# A minibinder against 2-C-methyl-D-erythritol 2,4-cyclodiphosphate synthase

A phenylalanine, followed in its loop by two prolines, marks the site examined here on 2-C-methyl-D-erythritol 2,4-cyclodiphosphate synthase from Deinococci. All structures and binding effects below were computed, and none was tested by experiment.

Target sequence: MSSLRIGFGEDSHRLVSTRRLVIGGVDIPNSPHGAEAVSDGDVLLHALADSLLSSFSEGDIGDLFPPCDSNSIGLSSKTILAAVLKYLRSNHGYFTINNLAGTVTIDKPKLGPHRLAIREQIASLTNINPSQVGVTFKTSEGLSPDHVQARVSVLIATSTEP

Starting binder, 88 residues: NSGIVTEEDLRLMDEAIDLAQRVSPDPRAGFFLKAAMESAKEALDKGEFIYALADYIAALENDVEKRGTPEAKAALRRAREIYRRIAQ

Structure prediction before any mutation:
Amino acid sequence: MSSLRIGFGEDSHRLVSTRRLVIGGVDIPNSPHGAEAVSDGDVLLHALADSLLSSFSEGDIGDLFPPCDSNSIGLSSKTILAAVLKYLRSNHGYFTINNLAGTVTIDKPKLGPHRLAIREQIASLTNINPSQVGVTFKTSEGLSPDHVQARVSVLIATSTEP
Amino acid sequence: NSGIVTEEDLRLMDEAIDLAQRVSPDPRAGFFLKAAMESAKEALDKGEFIYALADYIAALENDVEKRGTPEAKAALRRAREIYRRIAQ
Repeated sequence: MSSLRIGFGEDSHRLVSTRRLVIGGVDIPNSPHGAEAVSDGDVLLHALADSLLSSFSEGDIGDLFPPCDSNSIGLSSKTILAAVLKYLRSNHGYFTINNLAGTVTIDKPKLGPHRLAIREQIASLTNINPSQVGVTFKTSEGLSPDHVQARVSVLIATSTEP
Repeated sequence: NSGIVTEEDLRLMDEAIDLAQRVSPDPRAGFFLKAAMESAKEALDKGEFIYALADYIAALENDVEKRGTPEAKAALRRAREIYRRIAQ
């Protein structure tokens, strides 16, 4: 018998012309800018990692790193997500991701052409089917042209008590 | 995503993972960094492993500055040696 948990995560970065754009583990070609971050700045994978931690009341990614974690910036978002999944399985036992829904807000470039690749990459990283990965794209309507944001909600199924 | 993973690299990676399990500057961060090392090793991604090890070293440096226990100091010395040998 399963128990259900909802998780929610959010991440955002300023966009700068000197960086490439990575969304959902996918390098977005021909982007005029990317996230200003020491890591790859993948707001969608970071928001996903946070949503998973949130579903188990484990805080967020920032709670896992010490105050001098500027040196932790080299880790890719894929590695962070994999580590979060290992952490949660170790501390909370078996669980499955029923589905997840994410929204990325960015004015440029248009991400629609990359939706399938993003869904497939997230599905691969989380070991679920692409049909369980919903991703939508929004703009700020010109209000925040140098900003990228992602929000993710996840539905987790856990085993009930033994 | 960087160089080829050698047999010596695999042994050093295992040693770093074991070290992170035994000596953790913080239980949650230590487990997380150990898991990051494991994930990178499983992917045979030497570059990612080096990043995860560097983060573990930074966490140890912070712990040594705050507490300075003999265990943390010994772990820091060993982690730095492993880093040097893998990153060559």

The binder met the target through its second and third helices. On helix 2, F32 lay against a hydrophobic patch that included target F65, while R28 and E42 formed salt bridges with target E58 and K86, respectively. On helix 3, E48 hydrogen-bonded to target S76 and T79.

## Design 1: A58T

According to the prediction, the A58T variant bound about as well as the starting design, which was retained. On helix 3, threonine reached target C68 where alanine had no steady partner, while binder Y51 lost contact with target L75. The exchange apparently offered no net benefit.

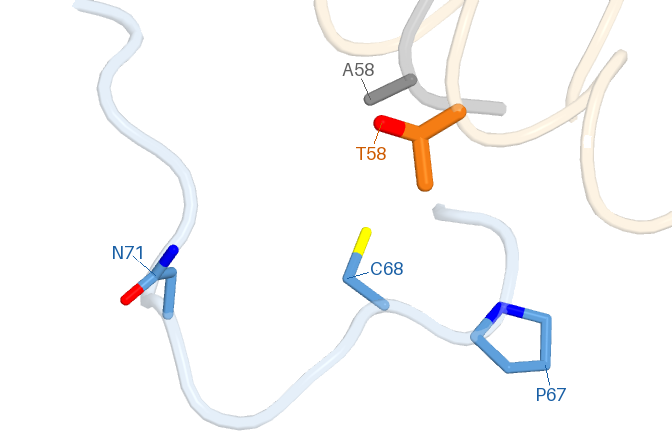
A58T near target P67, C68 and N71, with the old side chain gray, the new one orange and target residues blue. These views use one predicted model apiece and draw its polar contacts as dashes; some don't hold up in repeat predictions, and the text doesn't count them.

## Design 2: D55N

Introduced into the binder, D55N improved the predicted affinity and was carried forward. The helix 3 aspartate had only grazed target F65, I73 and L75, whereas asparagine settled against I73. A neutral amide is probably easier than a carboxylate to place beside this nonpolar loop surface.

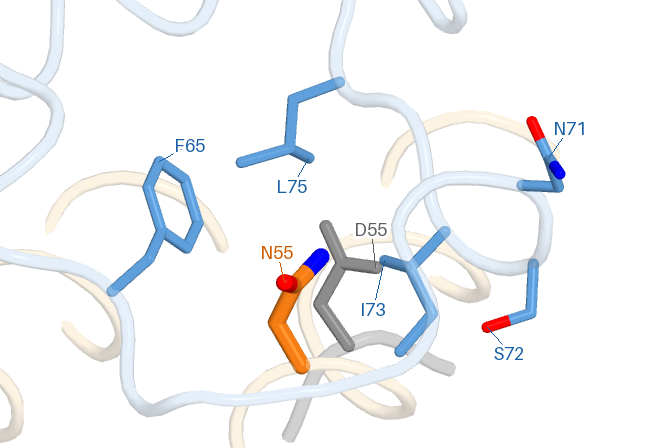
D55N beside target F65, I73 and L75.

## Design 3: E48N

E48N pushed computed binding sharply downward and was discarded. The helix 3 glutamate had rested against target L75 and hydrogen-bonded to T79 and to both the backbone and side chain of S76. The variant could not be placed reliably, which suggests that the shorter, uncharged asparagine could not sustain this network.

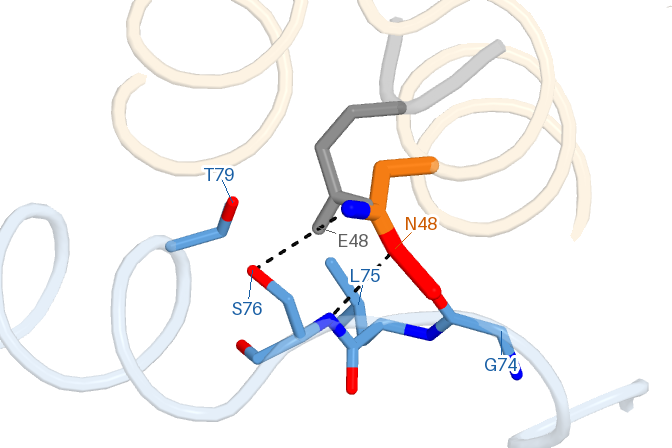
E48N with target L75, S76 and T79.

## Design 4: A35Q and N55W

Together, A35Q and N55W were predicted to make the binder far worse at holding the target, and neither was kept. Binder A35 on helix 2 had fitted against target A83 and K86, and binder N55 against target I73. With both enlarged, no dependable binding arrangement emerged. Crowding is plausible, but either mutation could have been responsible.

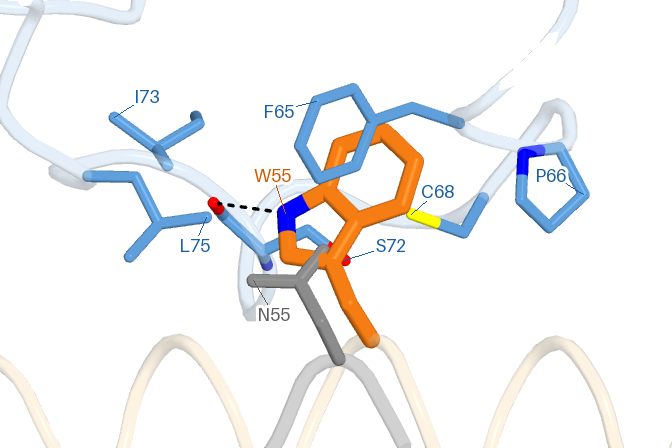
N55W among target F65, P66, I73 and L75.

## Design 5: A29I

For A29I, the model expected binding to rise steeply, making this the best design so far. Alanine on helix 2 had scarcely reached target L64, but isoleucine covered L64, F65 and P66. Binder L33 also gained contact with target F65, although binder E48 lost its packing against target T79. Burying more of the hydrophobic patch probably accounted for the gain.

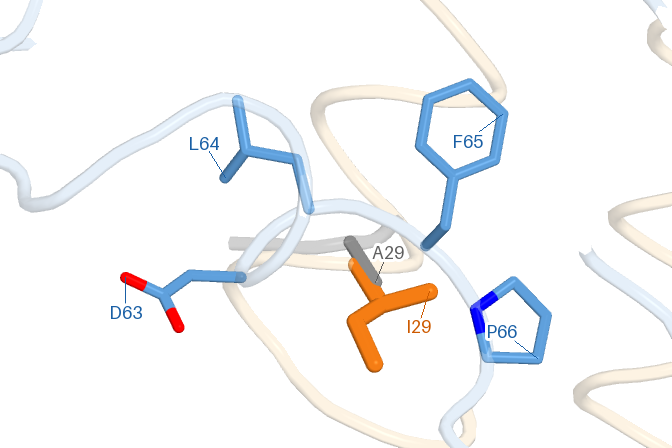
A29I facing target L64, F65 and P66.

## Design 6: R28H and F32K

The variant carrying R28H and F32K was predicted to bind far worse than the best design so far, and was dropped. Binder R28 had made a salt bridge and a backbone hydrogen bond with target E58, plus a hydrogen bond to Y87. Binder F32 had nestled among target L64, F65, A83 and V84. No trustworthy complex was obtained after the mutations. Losing arginine's reach and charge, putting lysine into a nonpolar patch, or both could explain this.

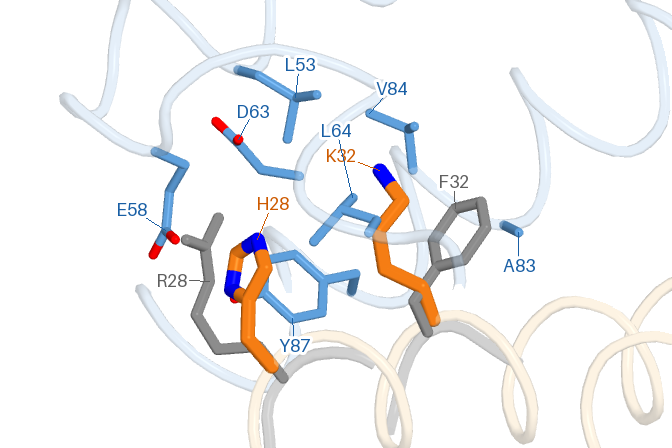
R28H and F32K, laid onto the earlier design's pose, near target E58, L64, V84 and Y87.

## Design 7: I29L

I29L compromised the modeled affinity, so isoleucine stayed. Leucine held target F65 and P66 but gave up L64. Despite new contacts elsewhere, binder Y51, N55 and A59 parted from target L75, F65 and P66, respectively. Since the two side chains are isomers, the position of the branch probably mattered.

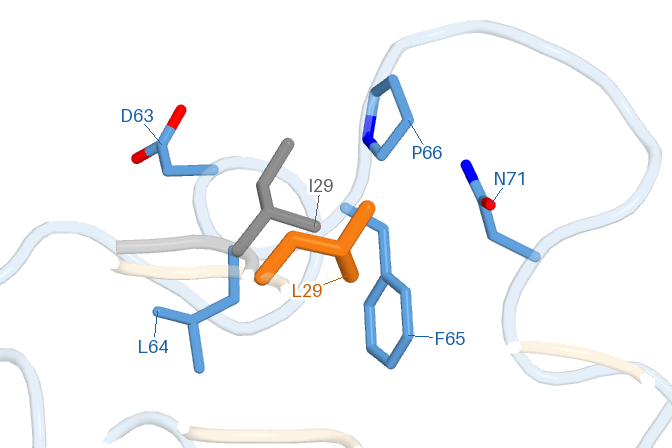
I29L alongside target L64, F65 and P66.

## Design 8: I29F

I29F moved predicted binding downward and was set aside. Phenylalanine touched target L64, F65 and P66, as isoleucine had, and gains elsewhere included a salt bridge from binder E38 to target K86. However, binder L33 and N55 lost target F65, and binder Y51 lost target L75. The ring may have fitted at its neighbors' expense.

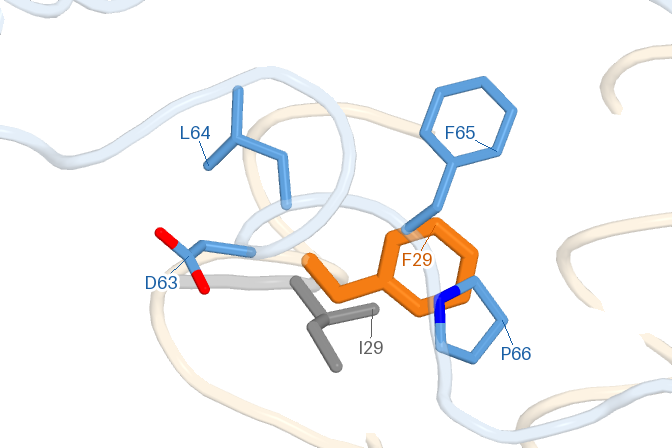
I29F next to target L64, F65 and P66.

## Design 9: S39A and A59F

According to the prediction, S39A with A59F made the binder scarcely better or worse at holding the target, and neither was adopted. Both serine and alanine at position 39 on helix 2 merely brushed target A82 and K86. At position 59 on helix 3, phenylalanine only skimmed target P66 and N71, whereas alanine had sat against P66. Neither mutation seemed to add a substantial contact.

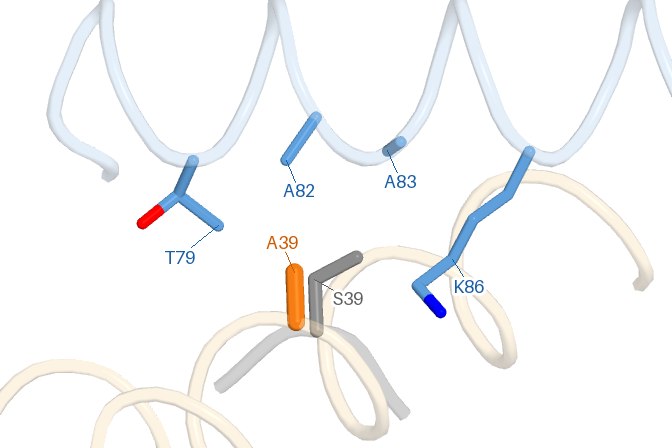
S39A opposite target T79, A82, A83 and K86.

## Design 10: Y51K and A59L

With Y51K and A59L, binding was expected to rise, and both helix 3 mutations entered the best design so far. Lysine lay against target I73 in place of tyrosine's contacts with G74 and L75, while leucine maintained alanine's contact with P66. Binder R28 and E48 gained packing against target Y87 and T79, respectively, and binder L33 lost target F65. Neither mutation was tried alone, so the credit cannot be divided.

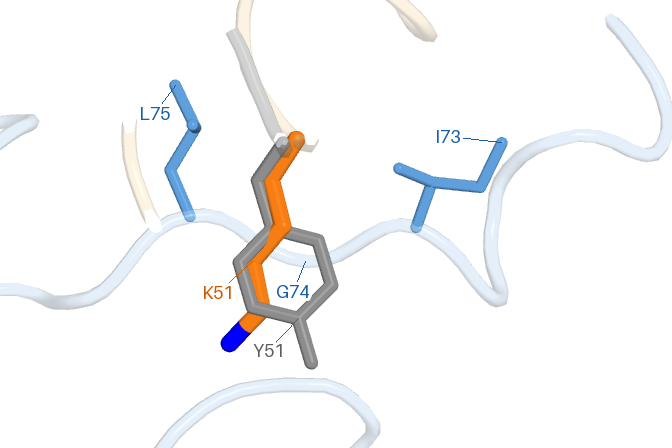
Y51K beside target I73, G74 and L75.

## Design 11: N62Q

The N62Q variant was predicted to bind much like the best design so far, so asparagine remained. Both amides hydrogen-bonded from helix 3 to the backbone of target P67. Glutamine also leaned on that proline, with no evident benefit.

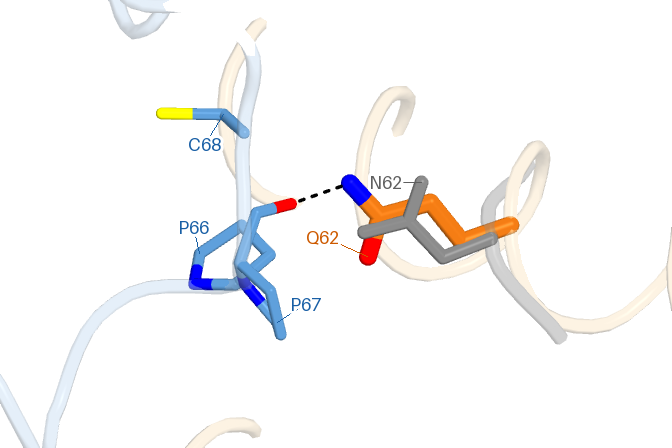
N62Q near target P66, P67 and C68.

## Design 12: K51R

K51R left the computed affinity essentially conserved and was not taken forward. Arginine rested against target I73 just as lysine had, suggesting that either long, positively charged side chain could serve here.

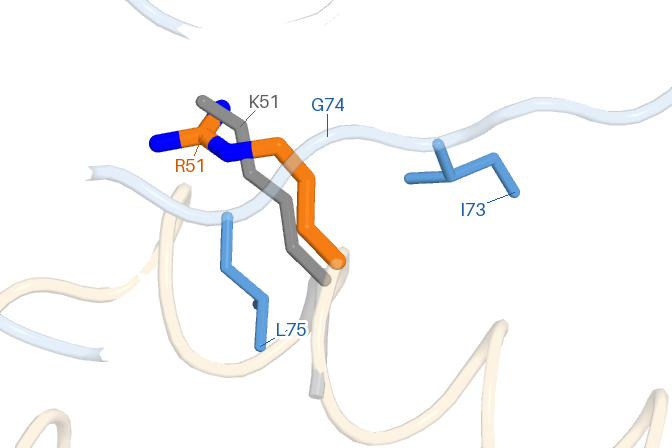
K51R with target I73, G74 and L75.

## Design 13: F31K

F31K pushed predicted binding upward and was kept. On helix 2, phenylalanine had lain against target Y87 and S90. Lysine preserved the Y87 contact and added a hydrogen bond to target N91. Elsewhere, binder E38 met target K86, while binder E48 lost packing against target T79. Lysine's hydrocarbon stem and polar tip probably suited this partly polar stretch of target helix.

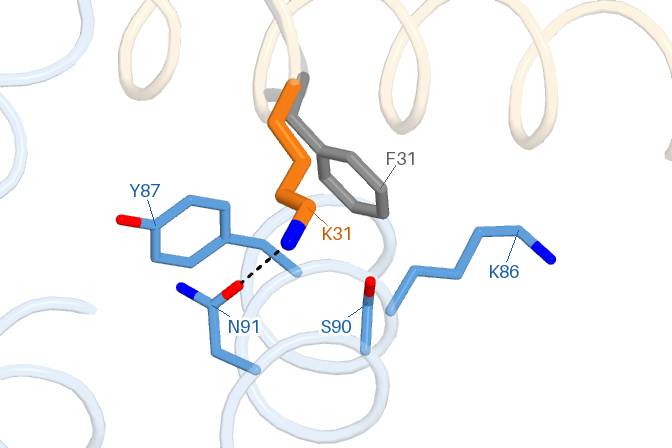
F31K facing target Y87, S90 and N91.

## Design 14: F32W and N55W

In the model, F32W with N55W made the binder far worse at holding the target, and both were rejected. Binder W32 kept target L64 and V84 but traded F65 and A83 for I61 and Y87. Binder W55 added target L75 to the F65 contact that asparagine now made. The binder shifted, and its R28 lost the polar bonds to target E58 and Y87. Excess bulk was a likely cause, although neither tryptophan was tested alone.

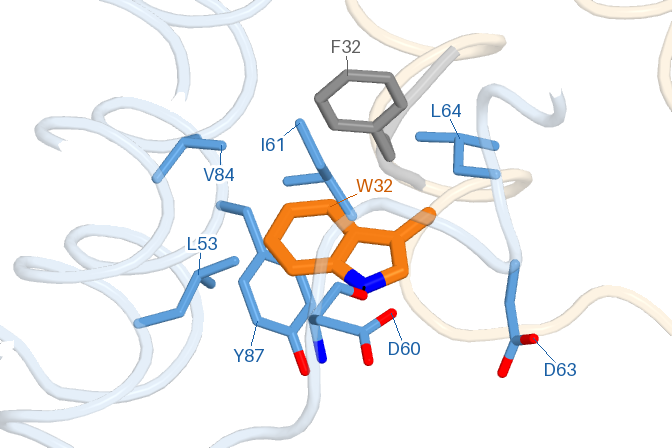
F32W among target I61, L64, V84 and Y87.

## Design 15: A52W

For A52W, the model expected binding to fall, so alanine was retained. This helix 3 residue had hardly touched target L75, whereas tryptophan spread across F65, L75, T79, I80 and A83. Other contacts appeared too, but binder R28 and K31 lost their hydrogen bonds to target Y87 and N91, and binder I29 lost target F65. The large ring apparently displaced interactions worth more than those it supplied.

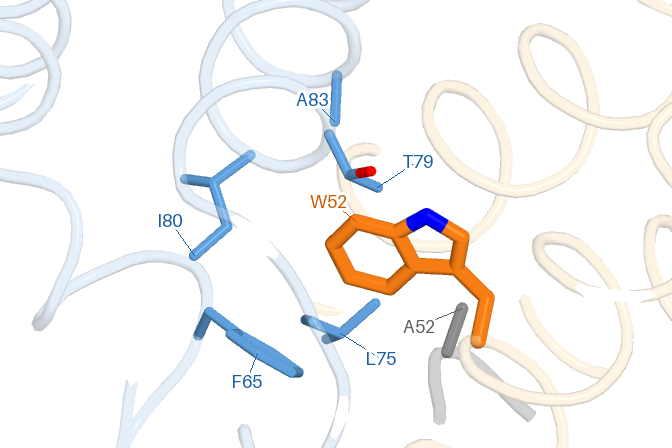
A52W amid target F65, L75, T79, I80 and A83.

## Design 16: A58S

According to the prediction, the A58S variant bound about as well as the best design so far, which stood. Alanine by now rested against target P66, and serine only grazed it. As with threonine earlier, a small polar side chain here seemed to matter little.

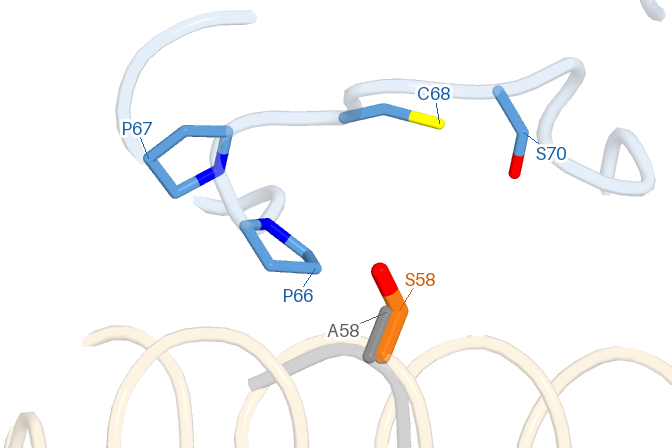
A58S near target P66, P67, C68 and S70.

## What the predictions favor

Design 13 was the best overall, combining A29I, F31K, Y51K, D55N and A59L. It was predicted to bind far better than the start, through a confidently modeled interface.

Final sequence: NSGIVTEEDLRLMDEAIDLAQRVSPDPRIGKFLKAAMESAKEALDKGEFIKALANYIALLENDVEKRGTPEAKAALRRAREIYRRIAQ

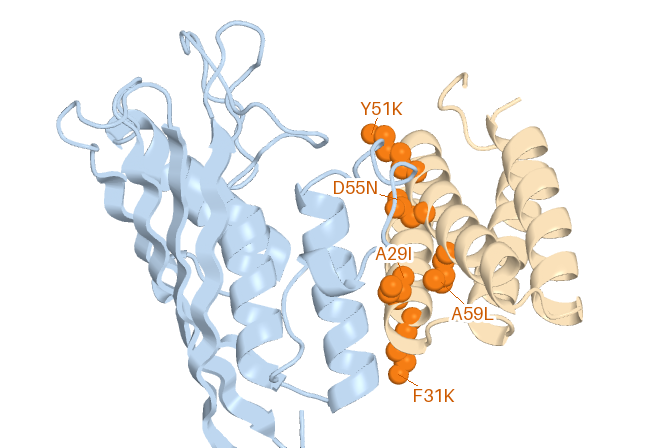
The whole final complex, with the target pale blue, the binder pale orange and side chains that differ from the start as orange spheres.

The predictions favor a hydrophobic center on binder helix 2, with F32 against target L64, F65, A83 and V84, and isoleucine at position 29 spanning target L64 to P66. Polar anchors surround it: binder R28 for target E58 and Y87, binder K31 for target N91, binder E42 for target K86, and binder E48 for target S76 and T79.

Along helix 3, they favor neutral asparagine over aspartate at 55, lysine or arginine at 51 together with leucine at 59, and either amide at 62 for the backbone of target P67. Position 58 tolerates several small side chains.

The predictions discourage alanine, leucine or phenylalanine at binder position 29, asparagine at 48 and tryptophan at 52. They also disfavor A35Q with N55W, R28H with F32K, and F32W with N55W, though only as pairs. Added bulk appears useful on this target when it fits the hydrophobic patch while leaving neighboring packing and polar anchors largely in place.